Researcher: The target is a DUF192 domain-containing protein from Rhodobacterales, possibly just one domain of it: MGMRRGSGNSGSRMGRMSHIRGAIAAGLCLAGPLWAETPGATALKDAAQSGSQASRQAATGEEASSCDRDRVDLRGAWGQARFHVEIADEPDERNQGLMNRPEMARGDGMLFIYEEPVRATFWMRNTLIPLDMIFLGSDGVVASIHENAVPLDETVIDGGEGVLAVLEINGGLAREFGIVSGTQLRHPGLPQEQAVWPCADR

The starting minibinder is: MKQLEIKGKNATVEKIKEMIEKIDKGELELPKEVKEALEKGEPVGGTVEVEIENGKKTKMVFHAQIESYEDLKKVLEQVLKLLEQ

Here is the predicted structure of the unmutated complex.
Amino acid sequence: MGMRRGSGNSGSRMGRMSHIRGAIAAGLCLAGPLWAETPGATALKDAAQSGSQASRQAATGEEASSCDRDRVDLRGAWGQARFHVEIADEPDERNQGLMNRPEMARGDGMLFIYEEPVRATFWMRNTLIPLDMIFLGSDGVVASIHENAVPLDETVIDGGEGVLAVLEINGGLAREFGIVSGTQLRHPGLPQEQAVWPCADR
Amino acid sequence: MKQLEIKGKNATVEKIKEMIEKIDKGELELPKEVKEALEKGEPVGGTVEVEIENGKKTKMVFHAQIESYEDLKKVLEQVLKLLEQ
Repeated sequence: MGMRRGSGNSGSRMGRMSHIRGAIAAGLCLAGPLWAETPGATALKDAAQSGSQASRQAATGEEASSCDRDRVDLRGAWGQARFHVEIADEPDERNQGLMNRPEMARGDGMLFIYEEPVRATFWMRNTLIPLDMIFLGSDGVVASIHENAVPLDETVIDGGEGVLAVLEINGGLAREFGIVSGTQLRHPGLPQEQAVWPCADR
Repeated sequence: MKQLEIKGKNATVEKIKEMIEKIDKGELELPKEVKEALEKGEPVGGTVEVEIENGKKTKMVFHAQIESYEDLKKVLEQVLKLLEQ
């Protein structure tokens, strides 16, 4: 049972990286990338500008991170957020969850993934920190949220039917970010063909 | 951590009720590794998956950590409660 420190990031910026937007030094992003091997394709300036607009906002980091297994992205009318996650996609991992952890860093969480949609139920037995539980359907859309699950409470939390994944984060963060039902989450472990927000263009 | 799975043919309302009765009578047989882990006071991961035959293809999944027969009974009783809603 691994322990994780940092239940509260005191230097908190609302969704730190995910809320950083005003890149003032916009002129830095035009380094010579690998696609430079096809400079003749510059006839597609508009397409290059679209890609370069994304890199202009986040420099070289944005394109590398359509999806990664250790990360979830969330978006909605409220904005965007990103969490670093451990994955619980096997029974052993799901049964352990975040139990016995005395803290969790503000930007961390756990993504539970099932092989098929289920009625997911949880409790807080042996769970020492308050959690928000965010229940997702097969399309990666938040169906419901259980906020501030009480540490050590053995009352069952019912996520409802049709749950393919559950994101657990520190209690209170969903409200702080404005994460509500209808929020879209992307992660490579979700079915990409059904995803409202898929990871990669095909 | 050792795992106990209750699913498939063993995860019907009737079978779960039988397991609860056997716990009460001290007659429930657990897989050897699970039994040994509980006797050592080691936690065991418990998963219960119940398929509802009379409805859609609905599977309810309950995750738990158990450390005793009483913990397992609590899990099974809560699963029955949810199924009867």

Modeller: Every structure here is computed, and every effect reflects a prediction model's scoring of the interface rather than a measurement.

Researcher: The first candidate is Q78E. The binder's Gln78 sits in the third helix, against the target's Val156. What does a charge do there?

Modeller: Predicted affinity stays about level, so the starting design stands. Glutamate is nearly the same shape as glutamine and keeps the Val156 contact, which suggests that the charge matters little here.

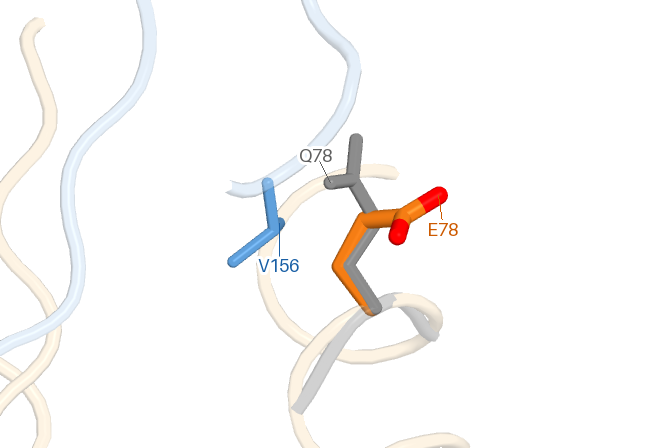
Q78E beside the target's Val156, with the old binder laid onto the new pose; close-ups show the old side chain in gray, the new one in orange and target residues in blue. These views use one predicted model apiece and draw its polar contacts as dashes; the text counts only contacts that most of the models share.

Researcher: What about D71H? Asp71, in the same binder helix, forms a salt bridge with the target's Arg125.

Modeller: That is a predicted loss, and we keep the aspartate. The model cannot place this candidate reliably, so its contacts are unknown. Histidine lacks the negative charge, and giving up the pairing with Arg125 is a plausible cause.

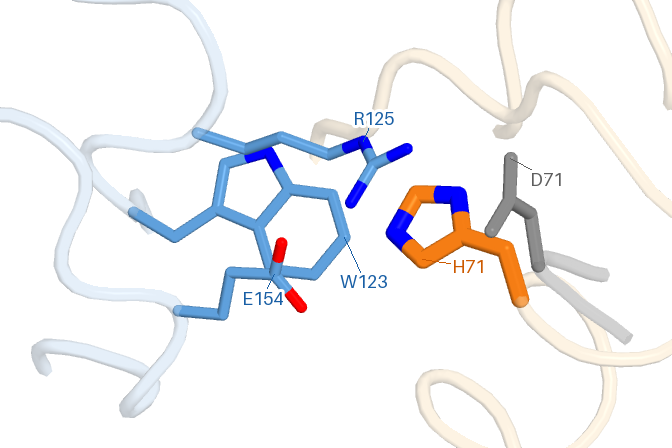
D71H with the target's Trp123, Arg125 and Glu154.

Researcher: Next come M60D and Q65W, both in the binder's third strand. Met60 rests against the target's Arg119, while Gln65 touches Met99 and hydrogen-bonds with Asn126 and, through backbone, Arg125.

Modeller: The pair is inferior by the score and is dropped. No dependable pose emerges. Aspartate removes a nonpolar surface and tryptophan puts bulk in a partly polar spot, so either could be responsible.

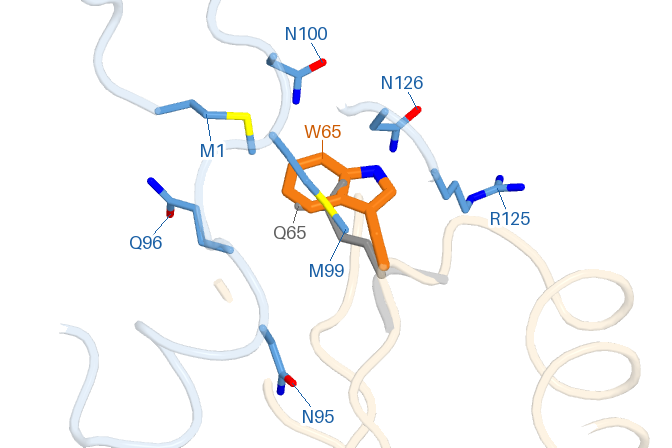
Q65W near the target's Met99, Arg125 and Asn126, with the candidate laid onto the earlier design's pose.

Researcher: And K59I, K74R and V75E together? The binder's loop residue Lys59 pairs with the target's Glu116, touches Val118 and shares a backbone hydrogen bond with Arg119. In the third helix, Lys74 pairs with Glu154 close to the like-charged Arg125, and Val75 leans on Trp123.

Modeller: Predicted affinity falls, so none is kept. The binding arrangement is again uncertain. Isoleucine cannot form a salt bridge, and glutamate brings charge to a hydrophobic contact, but these possible costs cannot be separated.

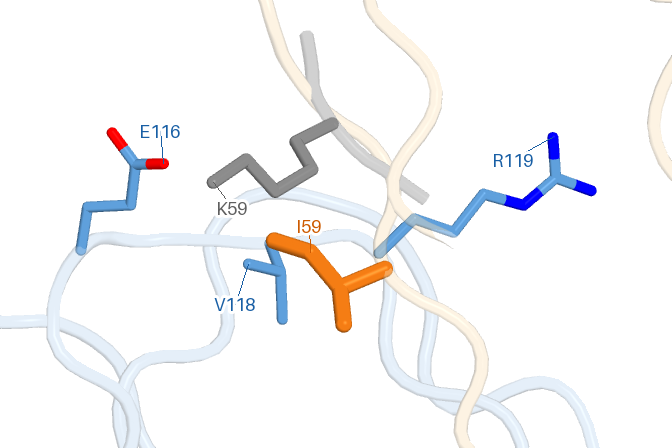
K59I near the target's Glu116, Val118 and Arg119, with the candidate laid onto the earlier design's pose.

Researcher: How do Q3R and H63N fare? Gln3, in the binder's first strand, touches the target's Asp92 and hydrogen-bonds to Asn95. His63, in the third strand, contacts Arg94, Asn95, Tyr114 and Phe122, with hydrogen bonds to Asn95 and Tyr114.

Modeller: They bring a predicted gain and give us the best design so far. Arg3 forms a salt bridge with the target's Asp92 and touches Pro91, while the smaller Asn63 keeps only Arg94 and Asn95. The pose shifts: the binder's Lys74 reaches Trp123, Gln78 hydrogen-bonds to the Val156 backbone, and Thr47 loses its bond to Asn95. The new charge pair may help, though neither replacement can be credited alone.

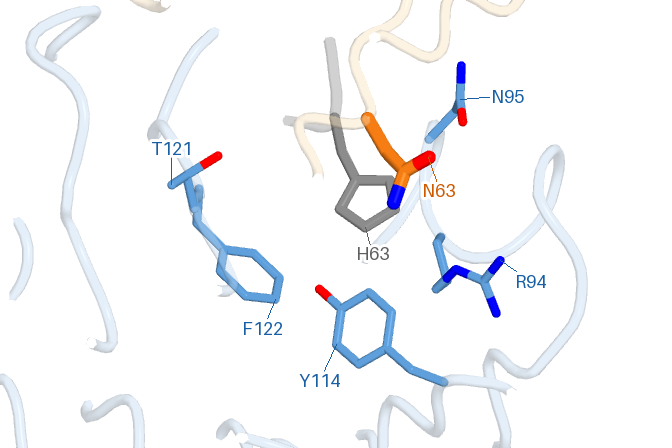
H63N among the target's Arg94, Asn95, Tyr114 and Phe122.

Researcher: Building on that, what does M60L do? The binder's Met60 now lies against the target's Arg119 and Thr121.

Modeller: It is superior by the score, and leucine is carried forward. It touches the same residues, but the pose adjusts and the binder's Asn54 gains a hydrogen bond to the target's Glu161. A compact, less flexible hydrophobic side chain may sit better against the threonine and the arginine's nonpolar stem.

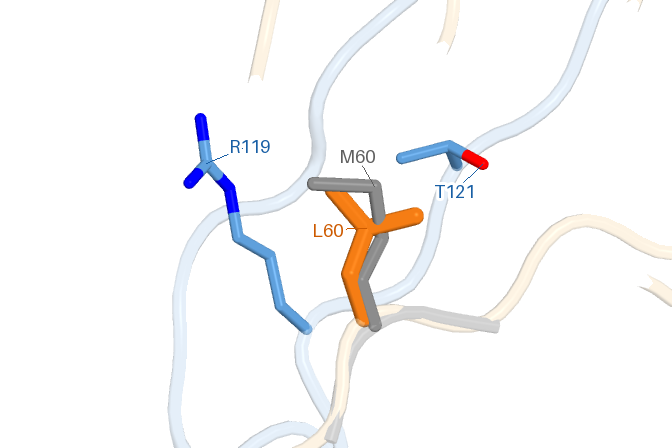
M60L beside the target's Arg119 and Thr121.

Researcher: Then L60F puts an aromatic ring in that same binder position, facing the target's Arg119 and Thr121.

Modeller: Predicted affinity falls sharply, so leucine stays. Phenylalanine still touches both residues, but the bond from the binder's Asn54 to Glu161 disappears. Since leucine outranks both methionine and phenylalanine, shape probably matters more here than hydrophobicity alone.

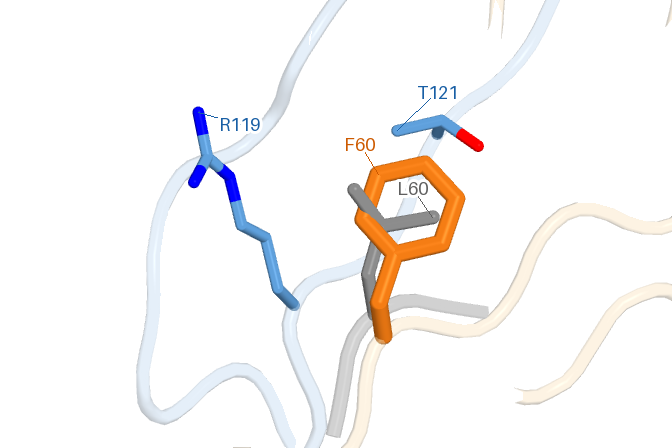
L60F beside the target's Arg119 and Thr121.

Researcher: What happens with A64R? The binder's Ala64, in the third strand, touches the target's Trp123 and makes a backbone hydrogen bond with Asn95.

Modeller: It is expected to hurt badly and is set aside. Arginine keeps those contacts, adds Phe122 and hydrogen-bonds to Thr121. However, the binder's Phe62 loses Phe122 and Trp123, and Leu60 loses Thr121. The long, charged side chain seems to gain its contacts by displacing its neighbours' packing.

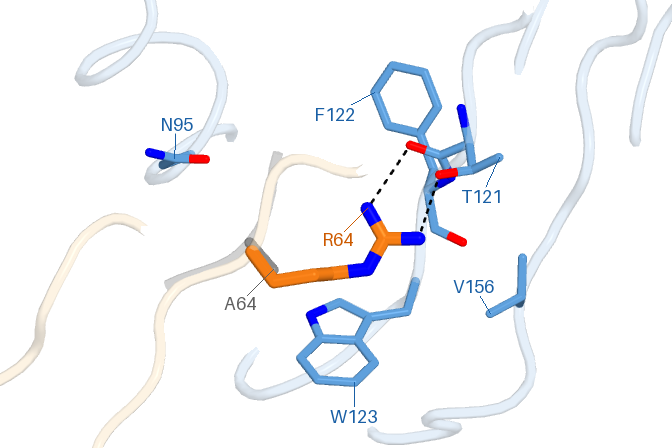
A64R with the target's Asn95, Thr121, Phe122 and Trp123.

Researcher: Consider P31L with D71E. Pro31 is in a binder loop with no lasting target contact, and Asp71 lies against the target's Arg125 in a salt bridge.

Modeller: This is a large predicted loss, and both are discarded. Glu71 keeps the salt bridge and Leu31 stays off the target, so the contacts do not explain it. The pose does shift, perhaps because the longer acid repositions the helix or because the loop loses proline's stiffness.

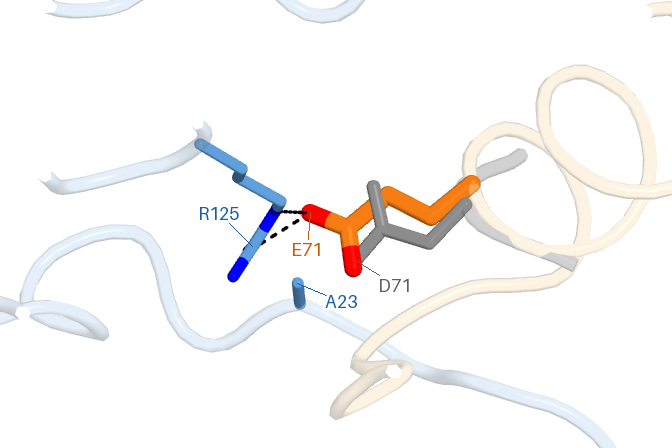
D71E near the target's Arg125, with the old binder laid onto the new pose.

Researcher: And G46L? Gly46, in the binder's second strand, only grazes the target's Asn95.

Modeller: Predicted affinity rises, making this the best design so far. Leucine itself hardly reaches Asn95 either. Elsewhere, the binder's Val61 gains the target's Tyr114 and Ile66 gains Trp123, while Met1 loses Asp92 and Leu82 loses Val156. I infer an indirect effect: leucine suits a strand better than glycine and may steady the binder's sheet.

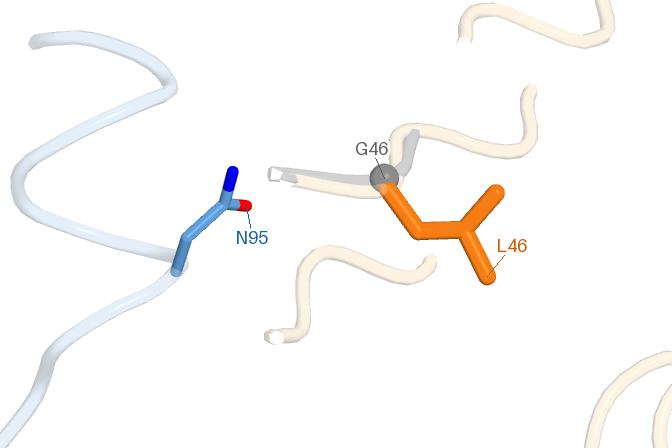
G46L near the target's Asn95.

Researcher: With Leu46 in place, how does L82Y do? Leu82, near the end of the binder's third helix, touches the target's Asp158.

Modeller: It is far inferior by the score, so Leu82 remains. Tyrosine keeps Asp158 and adds contact with Val156, including a hydrogen bond to its backbone. Those additions do not account for the loss, though the larger ring might fit poorly between the helix and the target.

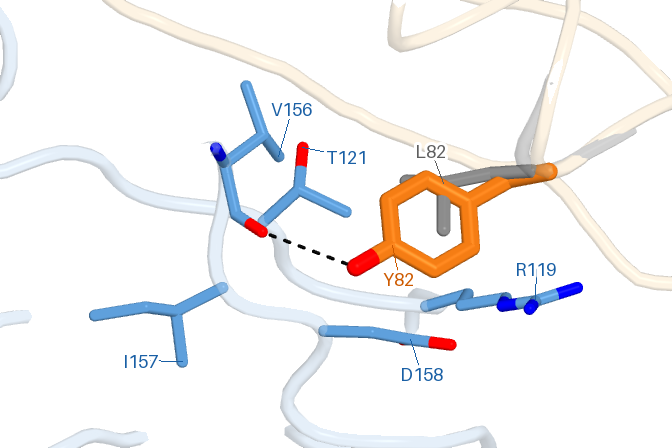
L82Y near the target's Val156 and Asp158.

Researcher: Now take A64Q, Q65A and I66V, along the binder's third strand. Ala64 bonds through its backbone to the target's Asn95 and, like Ile66, touches Trp123. Gln65 contacts Asn95 and Met99 and hydrogen-bonds to Gln96.

Modeller: The score hardly moves, and the best design so far is unchanged. Gln64 touches Phe122 and Trp123 and bonds to the latter's backbone. Ala65 keeps Met99 and makes a backbone bond with Asn95, and Val66 keeps Trp123. The binder's Val61 loses Tyr114, while Glu67 gains a hydrogen bond to Asn126. Gains and losses may cancel, and position 64 can evidently take more than alanine in this setting.

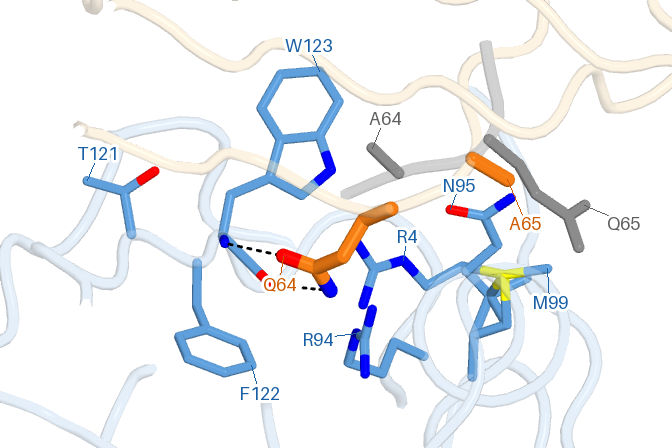
Q65A and A64Q among the target's Asn95, Met99, Phe122 and Trp123.

Researcher: What of A11P, A64P and L82Y combined? The binder's Ala11 is in a loop with no consistent target contact, Ala64 meets the target's Asn95 and Trp123, and Leu82 meets Asp158.

Modeller: The combination is expected to hurt, and is not kept. The binder adopts a different pose, with Tyr82 against Arg119. Pro64 retains alanine's contacts and Pro11 makes none that last. Tyr82 is a suspect, given its result alone, but proline can also distort a strand.

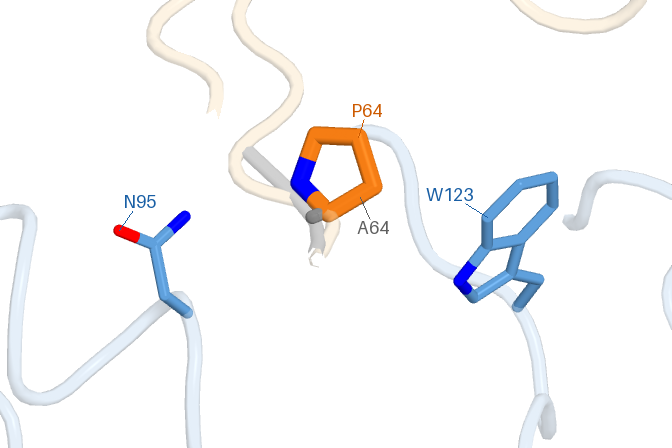
A64P with the target's Asn95 and Trp123, with the old binder laid onto the new pose.

Researcher: How about K59Y alone? The binder's Lys59 lies along the target's Glu116 in a salt bridge, and its backbone bonds to that of Arg119.

Modeller: Predicted affinity falls, so lysine stays. Tyrosine preserves the backbone bond but loses Glu116. The binder's Val61 also loses Tyr114, and Ile52 takes over from Thr58 against Glu161. The positive charge probably anchors this loop, which also fits the earlier candidate containing K59I.

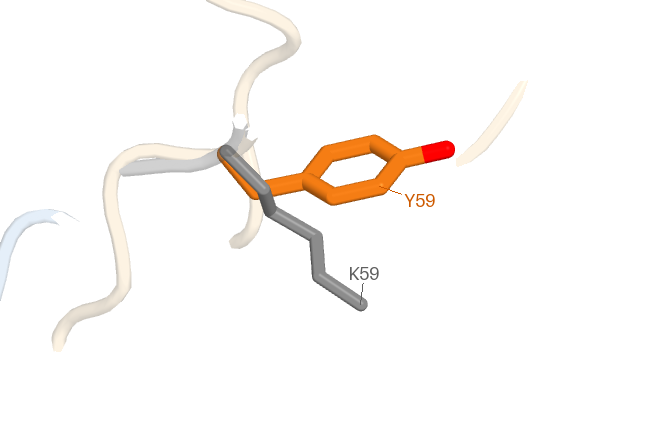
K59Y, with the old binder laid onto the new pose and no target residue close enough to be drawn.

Researcher: Next door in the binder's loop is T58M. Thr58 touches the target's Glu161.

Modeller: The two are about even by the score, and threonine is retained. Methionine keeps Glu161 and extends to Pro117 and Val118. There appears to be room here, but covering more surface brings no clear predicted benefit.

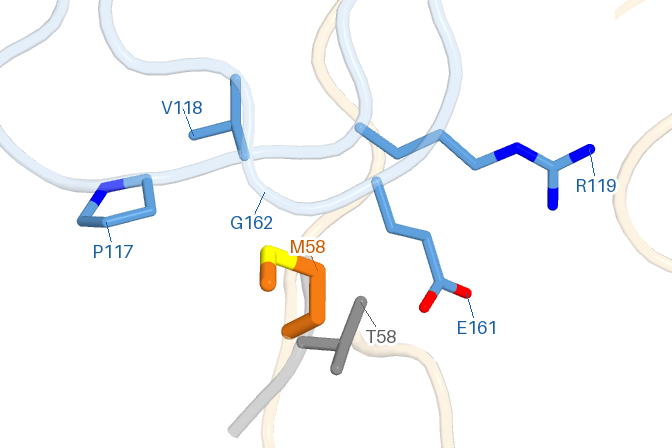
T58M near the target's Pro117, Val118 and Glu161.

Researcher: What about Q78S with L82Y, in the binder's third helix? Gln78 now hydrogen-bonds to the backbone of the target's Glu154 and Val156 and touches Thr155 and Val156. Leu82 rests on Asp158.

Modeller: The predicted loss is large, and neither is adopted. The pose shifts, leaving Ser78 scarcely in reach of Val156 and Tyr82 just brushing Asp158. The binder's Val61 and Ile66 lose Tyr114 and Trp123, respectively. Serine is probably too short for glutamine's bonds, but L82Y alone is already costly, so serine's share is unclear.

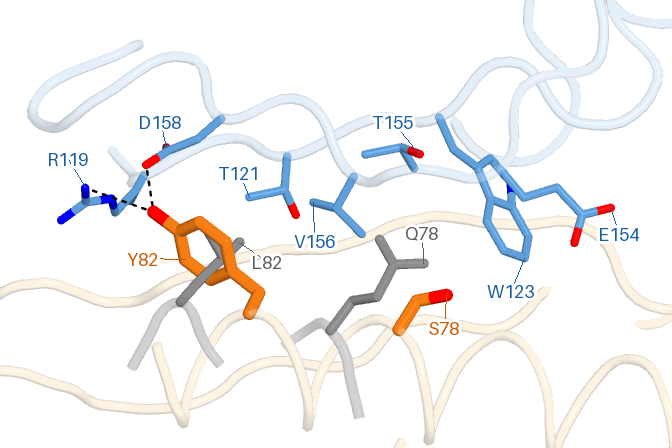
L82Y and Q78S near the target's Glu154, Thr155, Val156 and Asp158.

Researcher: And I52R, F62M and Y69F? The binder's Ile52, in a loop, and Tyr69, in the third helix, have no stable target contacts. Phe62, in the third strand, sits against the target's Thr121, Phe122, Trp123 and Val156.

Modeller: This candidate is superior by the score, and all three are kept. Arg52 forms a salt bridge with the target's Glu161, despite lying near the like-charged Arg119. Met62 preserves phenylalanine's contacts, and Phe69 stays off the target. The binder's Lys57 now touches Glu161 and Thr58 reaches Pro117 and Val118, while Gln65 loses Asn95 and Gln96. The added charge pair or methionine's flexible fit could explain the gain, but neither is isolated.

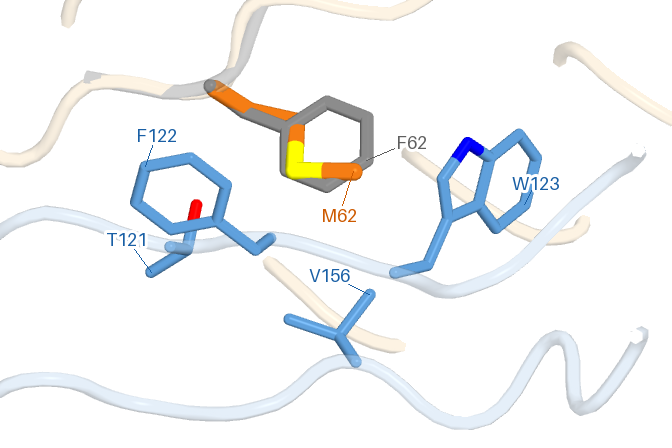
F62M among the target's Thr121, Phe122, Trp123 and Val156, with the old binder laid onto the new pose.

Researcher: Which design comes out best overall?

Modeller: That last candidate, which carries Q3R, G46L, I52R, M60L, F62M, H63N and Y69F. It is far superior to the start by the score, and its interface is predicted with confidence. Its sequence is: MKRLEIKGKNATVEKIKEMIEKIDKGELELPKEVKEALEKGEPVGLTVEVERENGKKTKLVMNAQIESFEDLKKVLEQVLKLLEQ

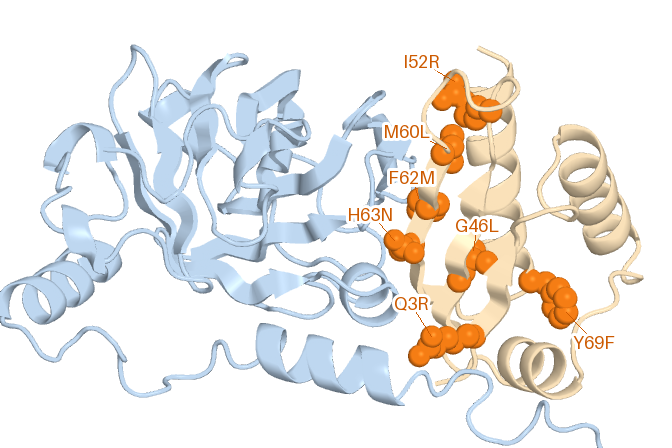
The whole final complex, with the target in pale blue, the binder in pale orange and side chains that differ from the start as orange spheres.

Researcher: So what does this target want from a binder?

Modeller: The predictions favor a binder strand paired with the target's strand, through backbone bonds from binder positions 59 and 61 to Arg119 and Thr121. Nonpolar side chains cover the surrounding surface: Leu60 on Arg119 and Thr121, Val61 on Tyr114 and Val118, Met62 on Phe122, Trp123 and Val156, and Ala64, Ile66 and Val75 on Trp123. Leucine in place of glycine at binder position 46 seems to support this indirectly.

Around that core, they favor complementary charges. The binder's Arg3, Arg52, Lys59 and Lys74 meet the target's Asp92, Glu161, Glu116 and Glu154, respectively, while its Glu67 and Asp71 meet Arg125. Single replacements support the charges at 59 and 71, and the others are less certain. The binder's Asn63 and Gln78 add hydrogen bonds to the target's Arg94 and the backbone around Val156.

The predictions argue against phenylalanine at binder position 60, arginine at 64, tyrosine at 82, and giving up the salt bridges at 59 or 71. Larger side chains can add contacts and still lower predicted affinity, so the fit of the whole interface appears to count for more than any one residue's reach.